Interviewer: An aspartate on a target helix, held by three consecutive light-chain residues, stands out at this site. The target is ribosomal protein uL22 from the Patescibacteria group: MSNGAKAILKNYRQSPRKVRLVADAIRGKSVSRAEILLTHMDKLAAKQVKKLLAAAVANAKQGGLEKENLLIKNIAVDKGFVFKKSMPRARGRATPIRKRTSHITLELRSSGSNNEVRSKK

The starting antibody Fv is: VH: QVQLQQSGPEVVKPGASVKMSCKASGYTFTSYLMHWVRQKPGQGLDWIGYIYPKDGTKDYDEKFKGKATLTSDTSTSTAYMELSSLRSEDTAVYYCAREEVIEKQLIGLIYWGQGTLVTVSS VL: DIVMTQSPDSLAVSLGERVTMNCKSSQSLVYIYTKNNGLAWYQQKPGQSPKLLIYWASTRASGVPDRFSGSGSGTDFTLTISSVQAEDVAVYYCQQDYSDITFGGGTKLEIK

Predicted starting complex, target first:
């Protein structure tokens, strides 16, 4: 029986700074509360993190855990690949533009760690 | 203008149940969590749990599981809490409170009802 | 669970005096990336519901007089009232929302 689950997204096309705001908002929260917080954030990163959370919950359900007993153990945002592009400038010159990506690792754990024994009151 | 209007005081005997209400106005009821907080006489604040009226998702602090039941009615914008198997130590004021998000950030419990006094006496 | 411990339990001061009260958490409330703290302060006047004063340890809620200020980070937090007024008689609670919600035991402020 699993005590938790995780999901990973690599090279997500948003800067780590933008994703980290979302990560801090939900770290340590219950899955249910985190879903609500993510739904009310008007940010692209929040929508993607919500999808990642749904994937982690699905993994936890395959391990026999129930969503209502899950907490966000950790969510880490690391620097991913950096794409370089050019922006046209006056006089025909181009300026490099950096497009940053993020690696997102989301881990869930069971709350209380004793879900099986709670049924006996 | 956000307002949370709670039902009136209750006097009940040990072993009984009570169901209290928290009627919300001035905002979209289904968009925010509603929290419940207990305050025993002369004591501090004690978080009970929350309900999300949009889909009925709820969670409780461990010590209130089996004691409190949270529900809501979106057609009347009203949250409910039922307390069962009441004992004298359940005598308290019970508050509803709405959490607030200001410009994409969570800040806390900004709107509170006036509280419902439940007195459990033999 | 994150335990919130407030001190002192009560204090009495004269009008116009500066007051400080403390809140300790059993673990850090600092968000790793933004460095904000998941800590709020509430005021509860006699016979009234709690009122949010401070969020994120140091940000005043709308309509809160600027004599109220919050400070601290990590596990140690302070609420300060720079010049106490008669209407400040209340119990003050800290609350963490870094994880599940828990409240401190409160600090009662009285005017002597």
């Amino acid at each position: 029986m699993s005590n938790g689950a995780k999901a990973i997204l690599k090279n997500y096309r948003q800067s780590p700074r933008k994703v980290r705001l979302v990560a801090d908002a939900i770290r340590g929260k219950s899955v249910s509360r985190a879903e609500i917080l993510l739904t009310h954030m008007d940010k692209l990163a929040a929508k993607q993190v919500k999808k990642l959370l749904a994937a982690a919950v699905a993994n936890a359900k395959q391990g026999g855990l129930e969503k209502e007993n899950l907490l966000i153990k950790n969510i880490a945002v690391d620097k991913g690949f950096v794409f370089k592009k050019s922006m046209p400038r006056a006089r025909g010159r181009a300026t490099p533009i950096r497009k940053r990506t993020s690696h997102i690792t989301l881990e869930l754990r069971s709350s209380g760690s004793n879900n099986e024994v709670r049924s006996k009151k | 203008q956000v307002q949370l209007q709670q039902s009136g005081p209750e006097v009940v005997k040990p072993g009984a149940s009570v169901k209290m209400s928290c009627k919300a106005s001035g905002y979209t009821f289904t968009s925010y969590l509603m929290h419940w907080v207990r305050q025993k006489p002369g004591q501090g604040l004690d978080w009970i749990g929350y309900i999300y009226p949009k889909d009925g998702t709820k969670d409780y602090d461990e010590k209130f599981k089996g004691k409190a039941t949270l529900t809501s009615d979106t057609s009347t914008s009203t949250a409910y809490m039922e307390l069962s198997s009441l004992r004298s130590e359940d005598t308290a004021v019970y508050y509803c409170a709405r959490e607030e998000v200001i410009e994409k950030q969570l800040i806390g419990l900004i709107y509170w009802g006036q509280g419902t006094l439940v007195t459990v006496s033999s | 669970d994150i335990v919130m411990t407030q001190s002192p339990d009560s204090l009495a001061v004269s009008l116009g005096e500066r007051v400080t009260m403390n809140c300790k958490s059993s673990q850090s409330l600092v968000y790793i990336y933004t460095k904000n703290n998941g800590l709020a302060w509430y005021q509860q006047k006699p016979g009234q519901s709690p009122k949010l004063l401070i969020y994120w340890a140091s940000t005043r809620a709308s309509g809160v007089p600027d004599r109220f200020s919050g400070s601290g980070s990590g596990t140690d937090f302070t609420l300060t009232i720079s010049s106490v007024q008669a209407e400040d008689v209340a119990v003050y609670y800290c609350q963490q929302d870094y994880s599940d919600i828990t409240f401190g035991g409160g600090t009662k402020l009285e005017i002597k």

Designer: That is Asp24. Target residues carry no prefix, H: and L: mark the antibody's heavy and light chains, and numbering is sequential along each. Every structure and binding effect here is computed rather than measured.

Interviewer: Does H:Glu99Met + L:Tyr98Leu improve complementarity?

Designer: No, predicted binding worsens sharply. H:Glu99 forms a salt bridge with Arg33, which methionine cannot make, and L:Tyr98 hydrogen-bonds to Lys29 through its backbone. The candidate has no reliable pose, so the cause is uncertain. The starting design remains our template, the best so far.

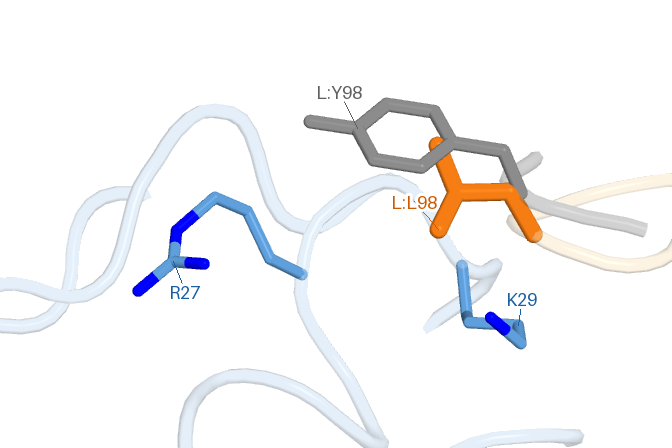
L:Tyr98Leu overlaid on the template's pose near Arg27 and Lys29, with the old side chain gray, the new orange and the target blue. These views use one predicted model apiece and draw its polar contacts as dashes; only those that persist from model to model count as bonds in the text.

Interviewer: Would H:Tyr52Trp + L:Thr34Ser be a gain or a loss?

Designer: A predicted loss. H:Tyr52 rests against Ile36 and hydrogen-bonds to His40, while L:Thr34 grips Asp24. Tryptophan may be too bulky, but without a trustworthy pose that is a guess.

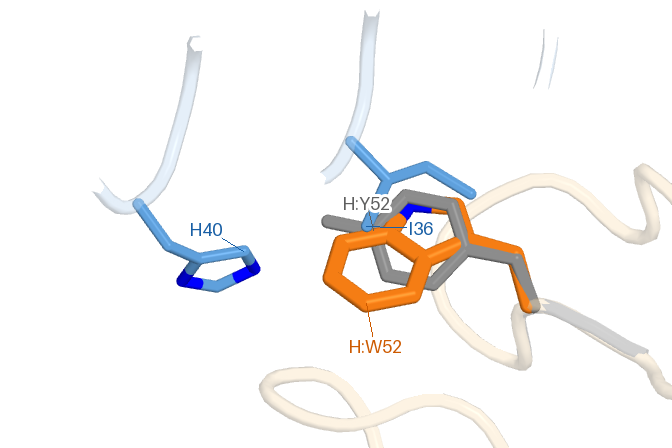
H:Tyr52Trp overlaid on the template's pose beside Ile36 and His40.

Interviewer: Is L:Tyr33Asn + L:Ser99Ala an improvement?

Designer: No, a large computed regression, with no dependable pose. L:Tyr33 lies against Arg20, Ala23, Asp24 and Val77 and hydrogen-bonds to the Val77 backbone, whereas L:Ser99 only grazes the target. Losing the ring seems the likelier cause.

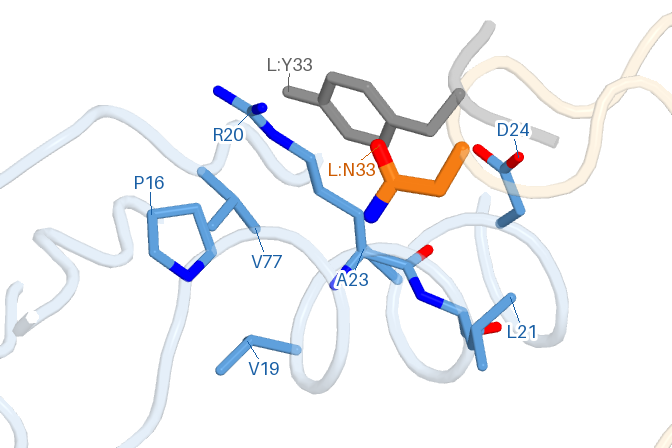
L:Tyr33Asn overlaid on the template's pose near Arg20, Ala23, Asp24 and Val77.

Interviewer: With H:Ser31Tyr + H:Leu33Tyr, should we expect improvement?

Designer: No, expect a steep decline. H:Ser31 makes a backbone hydrogen bond to His40, and H:Leu33 touches Ile36. Two added rings may crowd that helix, though the candidate cannot be placed with confidence.

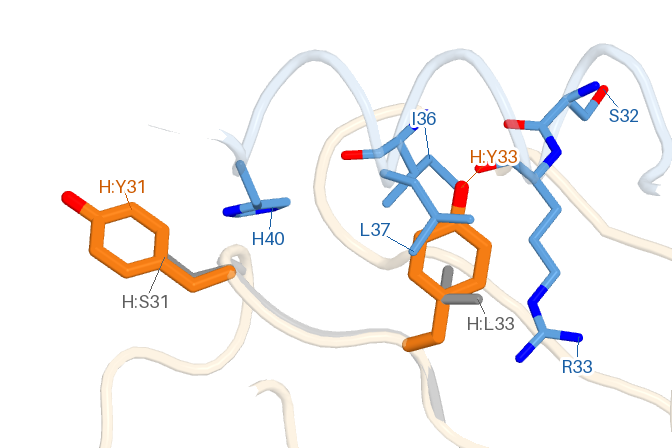
H:Ser31Tyr + H:Leu33Tyr overlaid on the template's pose near Ile36, Leu37 and His40.

Interviewer: Does L:Ile32Leu + L:Thr34Ser reduce binding?

Designer: No, predicted binding holds. Both positions keep their hydrogen bonds to Asp24, and leucine still meets Arg27, though serine loses threonine's packing. The pose shifts, bringing H:Thr57 onto Ile36 and breaking L:Asp97's salt bridge with Arg33. The template stays. Serine's acceptability here points to tryptophan as the earlier problem.

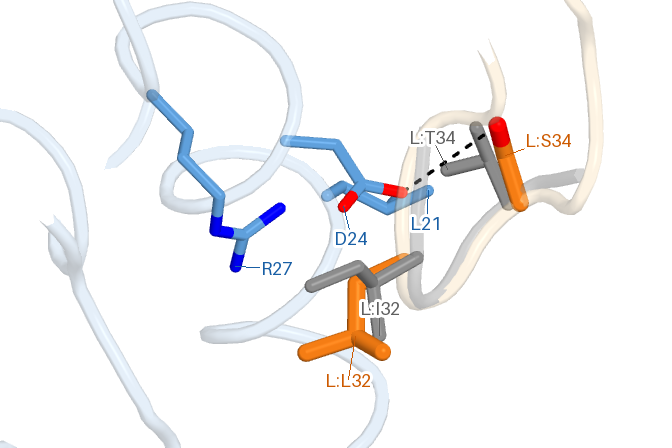
L:Ile32Leu + L:Thr34Ser beside Leu21, Asp24 and Arg27.

Interviewer: Can I order H:Tyr52Ser + L:Tyr31Pro without worrying about losing binding?

Designer: No, predicted binding drops heavily, and no credible pose emerges. The pair removes one ring from Ile36 and His40, and another that touches Asp24 and hydrogen-bonds to Lys29. Proline might also distort the loop holding Asp24.

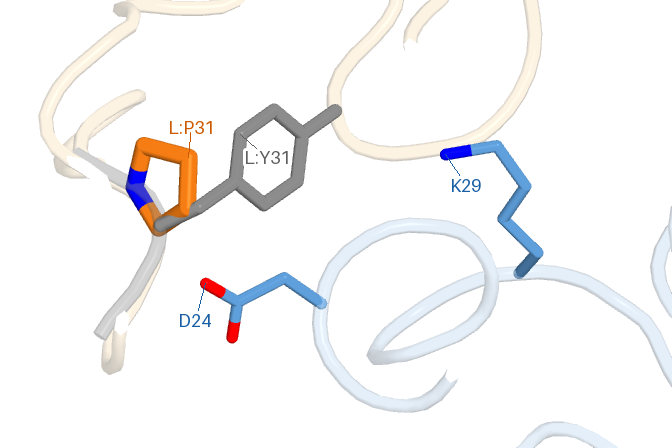
L:Tyr31Pro with Asp24 and Lys29.

Interviewer: Does H:Lys104Arg + L:Tyr31Met make a better fit?

Designer: No, modelled binding is about unchanged. Arginine lies against Lys43 as lysine does, with positive charges close together. Methionine keeps the Asp24 contact without the Lys29 hydrogen bond, suggesting that bond is dispensable.

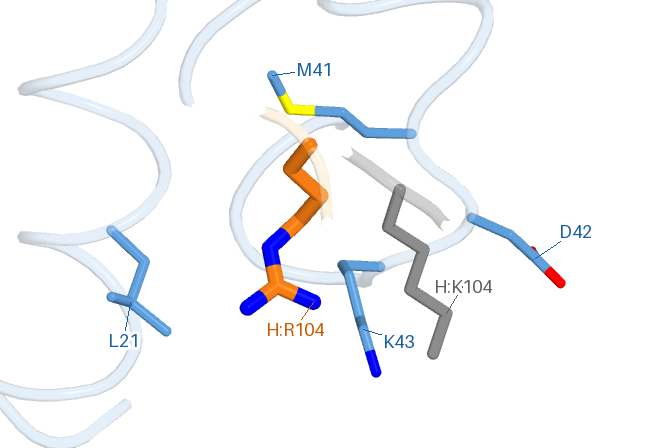
H:Lys104Arg near Leu21, Met41 and Lys43.

Interviewer: Is H:Tyr32Phe + H:Tyr50Met a gain or a loss?

Designer: A predicted gain, and the new template. H:Met50 trades tyrosine's hydrogen bond to the Arg33 backbone for packing against Arg33 and Ile36, plausibly suiting that partly nonpolar surface. H:Phe32 brushes His40, where tyrosine has no steady contact. The pose shifts and H:Thr57 reaches Ile36, while the H:Glu99 salt bridge, H:Leu106's contact with Leu37 and L:Tyr31's bond to Lys29 disappear.

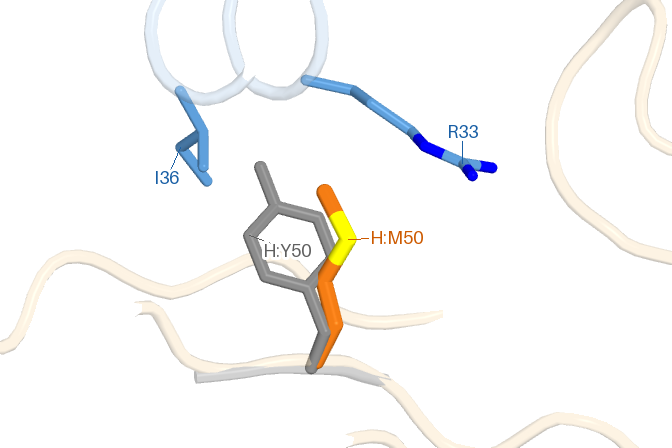
H:Tyr50Met beside Arg33 and Ile36, with the old binder overlaid on the new pose.

Interviewer: Does H:Met50Trp + L:Tyr33Phe represent an improvement?

Designer: No, a predicted regression. Tryptophan adds Ser32 to methionine's contacts, and the shifted pose restores the H:Glu99 salt bridge. But phenylalanine, lacking the hydroxyl, loses the Val77 hydrogen bond and leaves Ala23 and Val77, touching Arg27 instead. That lost anchor may outweigh the additions, though either mutation could be responsible.

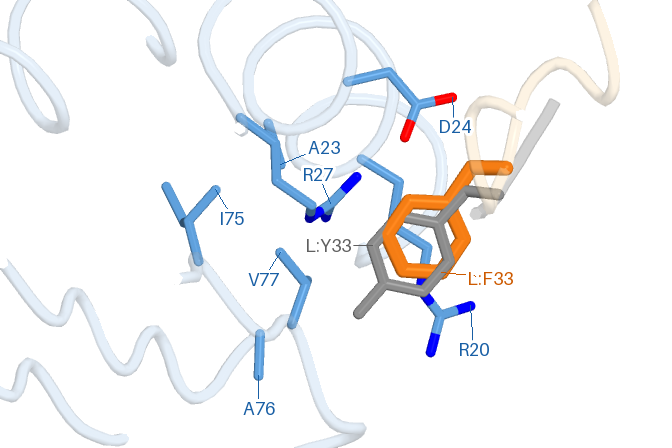
L:Tyr33Phe among Arg20, Ala23, Asp24, Arg27 and Val77.

Interviewer: If we introduce H:Val101Ile + H:Leu106Ile + L:Ser99Arg, should the binder improve?

Designer: Yes, improvement is expected, and all three enter the template. H:Ile101 reaches His40, where valine has no steady contact. H:Ile106 settles against Leu37, whereas leucine only skims Arg33. L:Arg99 keeps the backbone hydrogen bond to Arg33 and adds packing on Gly28, although it nears the like-charged Arg109. Fuller packing probably explains the result.

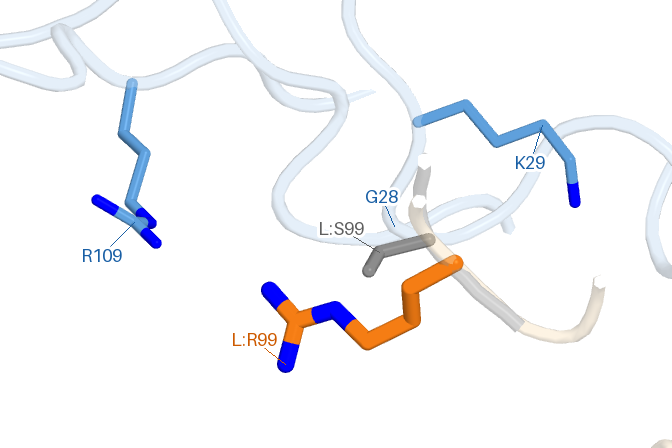
L:Ser99Arg near Gly28, Lys29 and Arg109.

Interviewer: Does H:Tyr52Ser + H:Lys104Tyr weaken binding?

Designer: No, predicted binding increases, so both are kept. H:Tyr104 contacts Leu21 and Met41 as well as lysine's partner Lys43, and an uncharged ring plausibly suits those greasy side chains beside a positive charge. H:Ser52 gives up Ile36 and Thr39 but retains His40. Its presence here casts suspicion on proline in the earlier pairing, although the template differs.

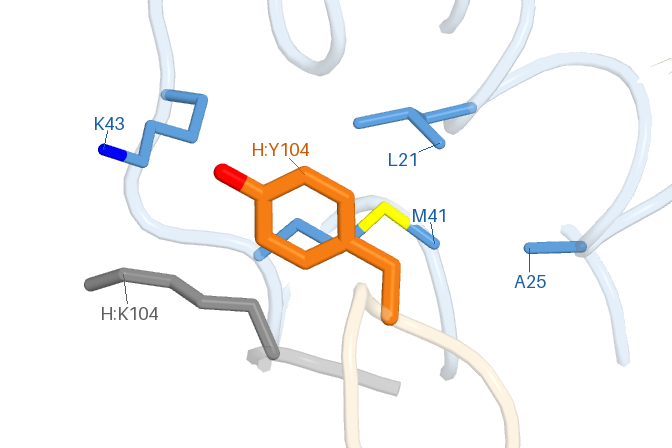
H:Lys104Tyr near Leu21, Met41 and Lys43, with the old binder overlaid on the new pose.

Interviewer: Is H:Phe32Ile + H:Lys58Tyr safe to order?

Designer: Yes, predicted binding holds steady. Before and after, these positions only graze His40 and Ile36 respectively, so their chemistry probably matters little. The template is unchanged.

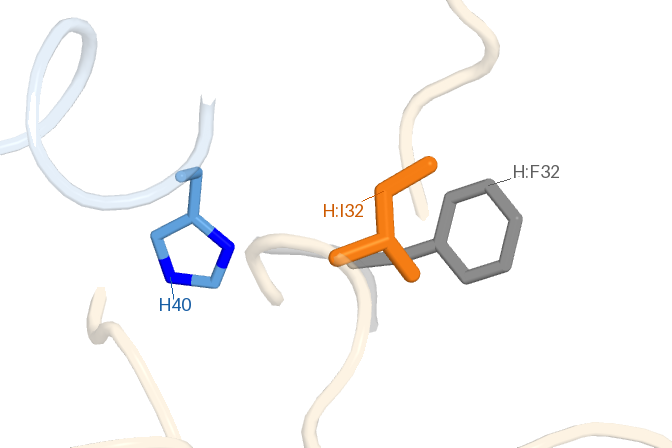
H:Phe32Ile beside His40.

Interviewer: Does H:Leu33Ile + L:Ile32Val improve complementarity?

Designer: Yes, computed binding improves, and both join the template. H:Ile33 adds Leu37 to leucine's contacts with Ile36 and His40, perhaps because its branching fits the helix better. L:Val32 preserves the Asp24 backbone bond and Arg27 contact. Elsewhere, H:Ser52 meets Ile36, H:Lys54 meets Thr39, and H:Asp59 hydrogen-bonds to Ser30.

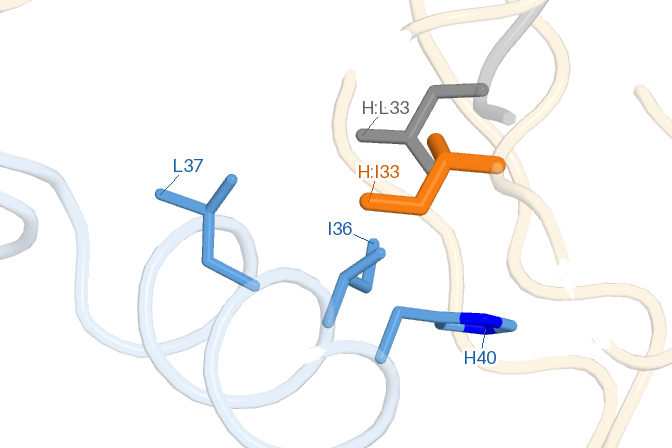
H:Leu33Ile beside Ile36, Leu37 and His40.

Interviewer: Would H:Met50Tyr + H:Thr57Lys + L:Tyr31Asp be a gain or a loss?

Designer: A large predicted loss. H:Tyr50 keeps methionine's partners, and H:Lys57 still touches Ile36 but approaches Lys50. L:Asp31 bridges to Arg27, yet puts negative charge beside Asp24, where tyrosine packs. The H:Glu99 salt bridge returns, while H:Ile33 loses Leu37, H:Ser52 loses Ile36 and H:Asp59 loses Ser30. Repulsion and poorer packing may together outweigh the salt bridges.

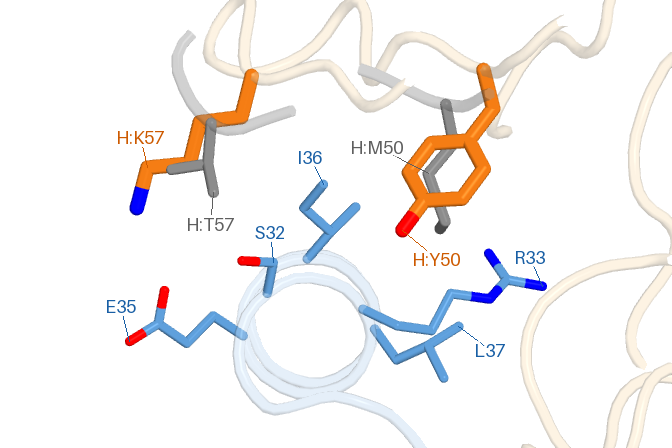
H:Met50Tyr + H:Thr57Lys near Ser32, Arg33, Glu35 and Ile36.

Interviewer: Which design comes out best?

Designer: The template completed by H:Leu33Ile + L:Ile32Val, predicted to bind far better than the start, with a confidently modelled interface: VH: QVQLQQSGPEVVKPGASVKMSCKASGYTFTSFIMHWVRQKPGQGLDWIGMISPKDGTKDYDEKFKGKATLTSDTSTSTAYMELSSLRSEDTAVYYCAREEIIEYQIIGLIYWGQGTLVTVSS VL: DIVMTQSPDSLAVSLGERVTMNCKSSQSLVYVYTKNNGLAWYQQKPGQSPKLLIYWASTRASGVPDRFSGSGSGTDFTLTISSVQAEDVAVYYCQQDYRDITFGGGTKLEIK

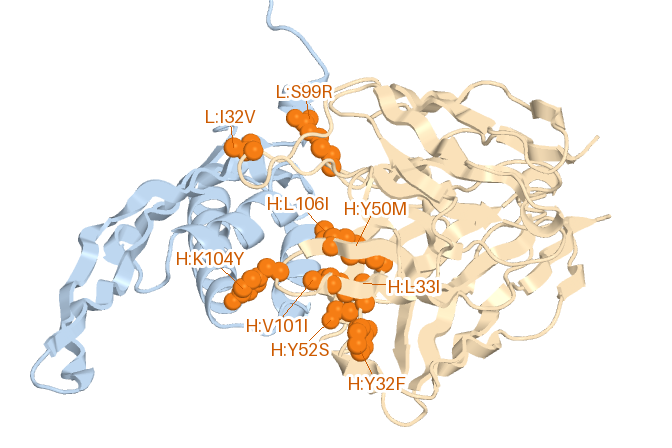
The final complex, with the target pale blue, the binder pale orange and side chains differing from the start as orange spheres.

Interviewer: What does this target want from a binder?

Designer: The predictions favor a light-chain grip on Asp24, through the backbones of L:Val32, L:Tyr33 and L:Thr34 plus a small hydroxyl side chain at L:34. They favor tyrosine at L:33, reaching Val77. Along the helix from Arg33 to His40, they favor aliphatic packing from H:Ile33, H:Met50 and H:Ile106, with room for a small H:Ser52. H:Tyr104 covers the patch around Leu21, Met41 and Lys43.

Although these mutations come in groups, the predictions caution against added rings at H:31 and H:33, tryptophan at H:50 or H:52, proline or aspartate at L:31, and lysine at H:57. Better packing accompanies the predicted gains, while extra salt bridges alone do not secure one.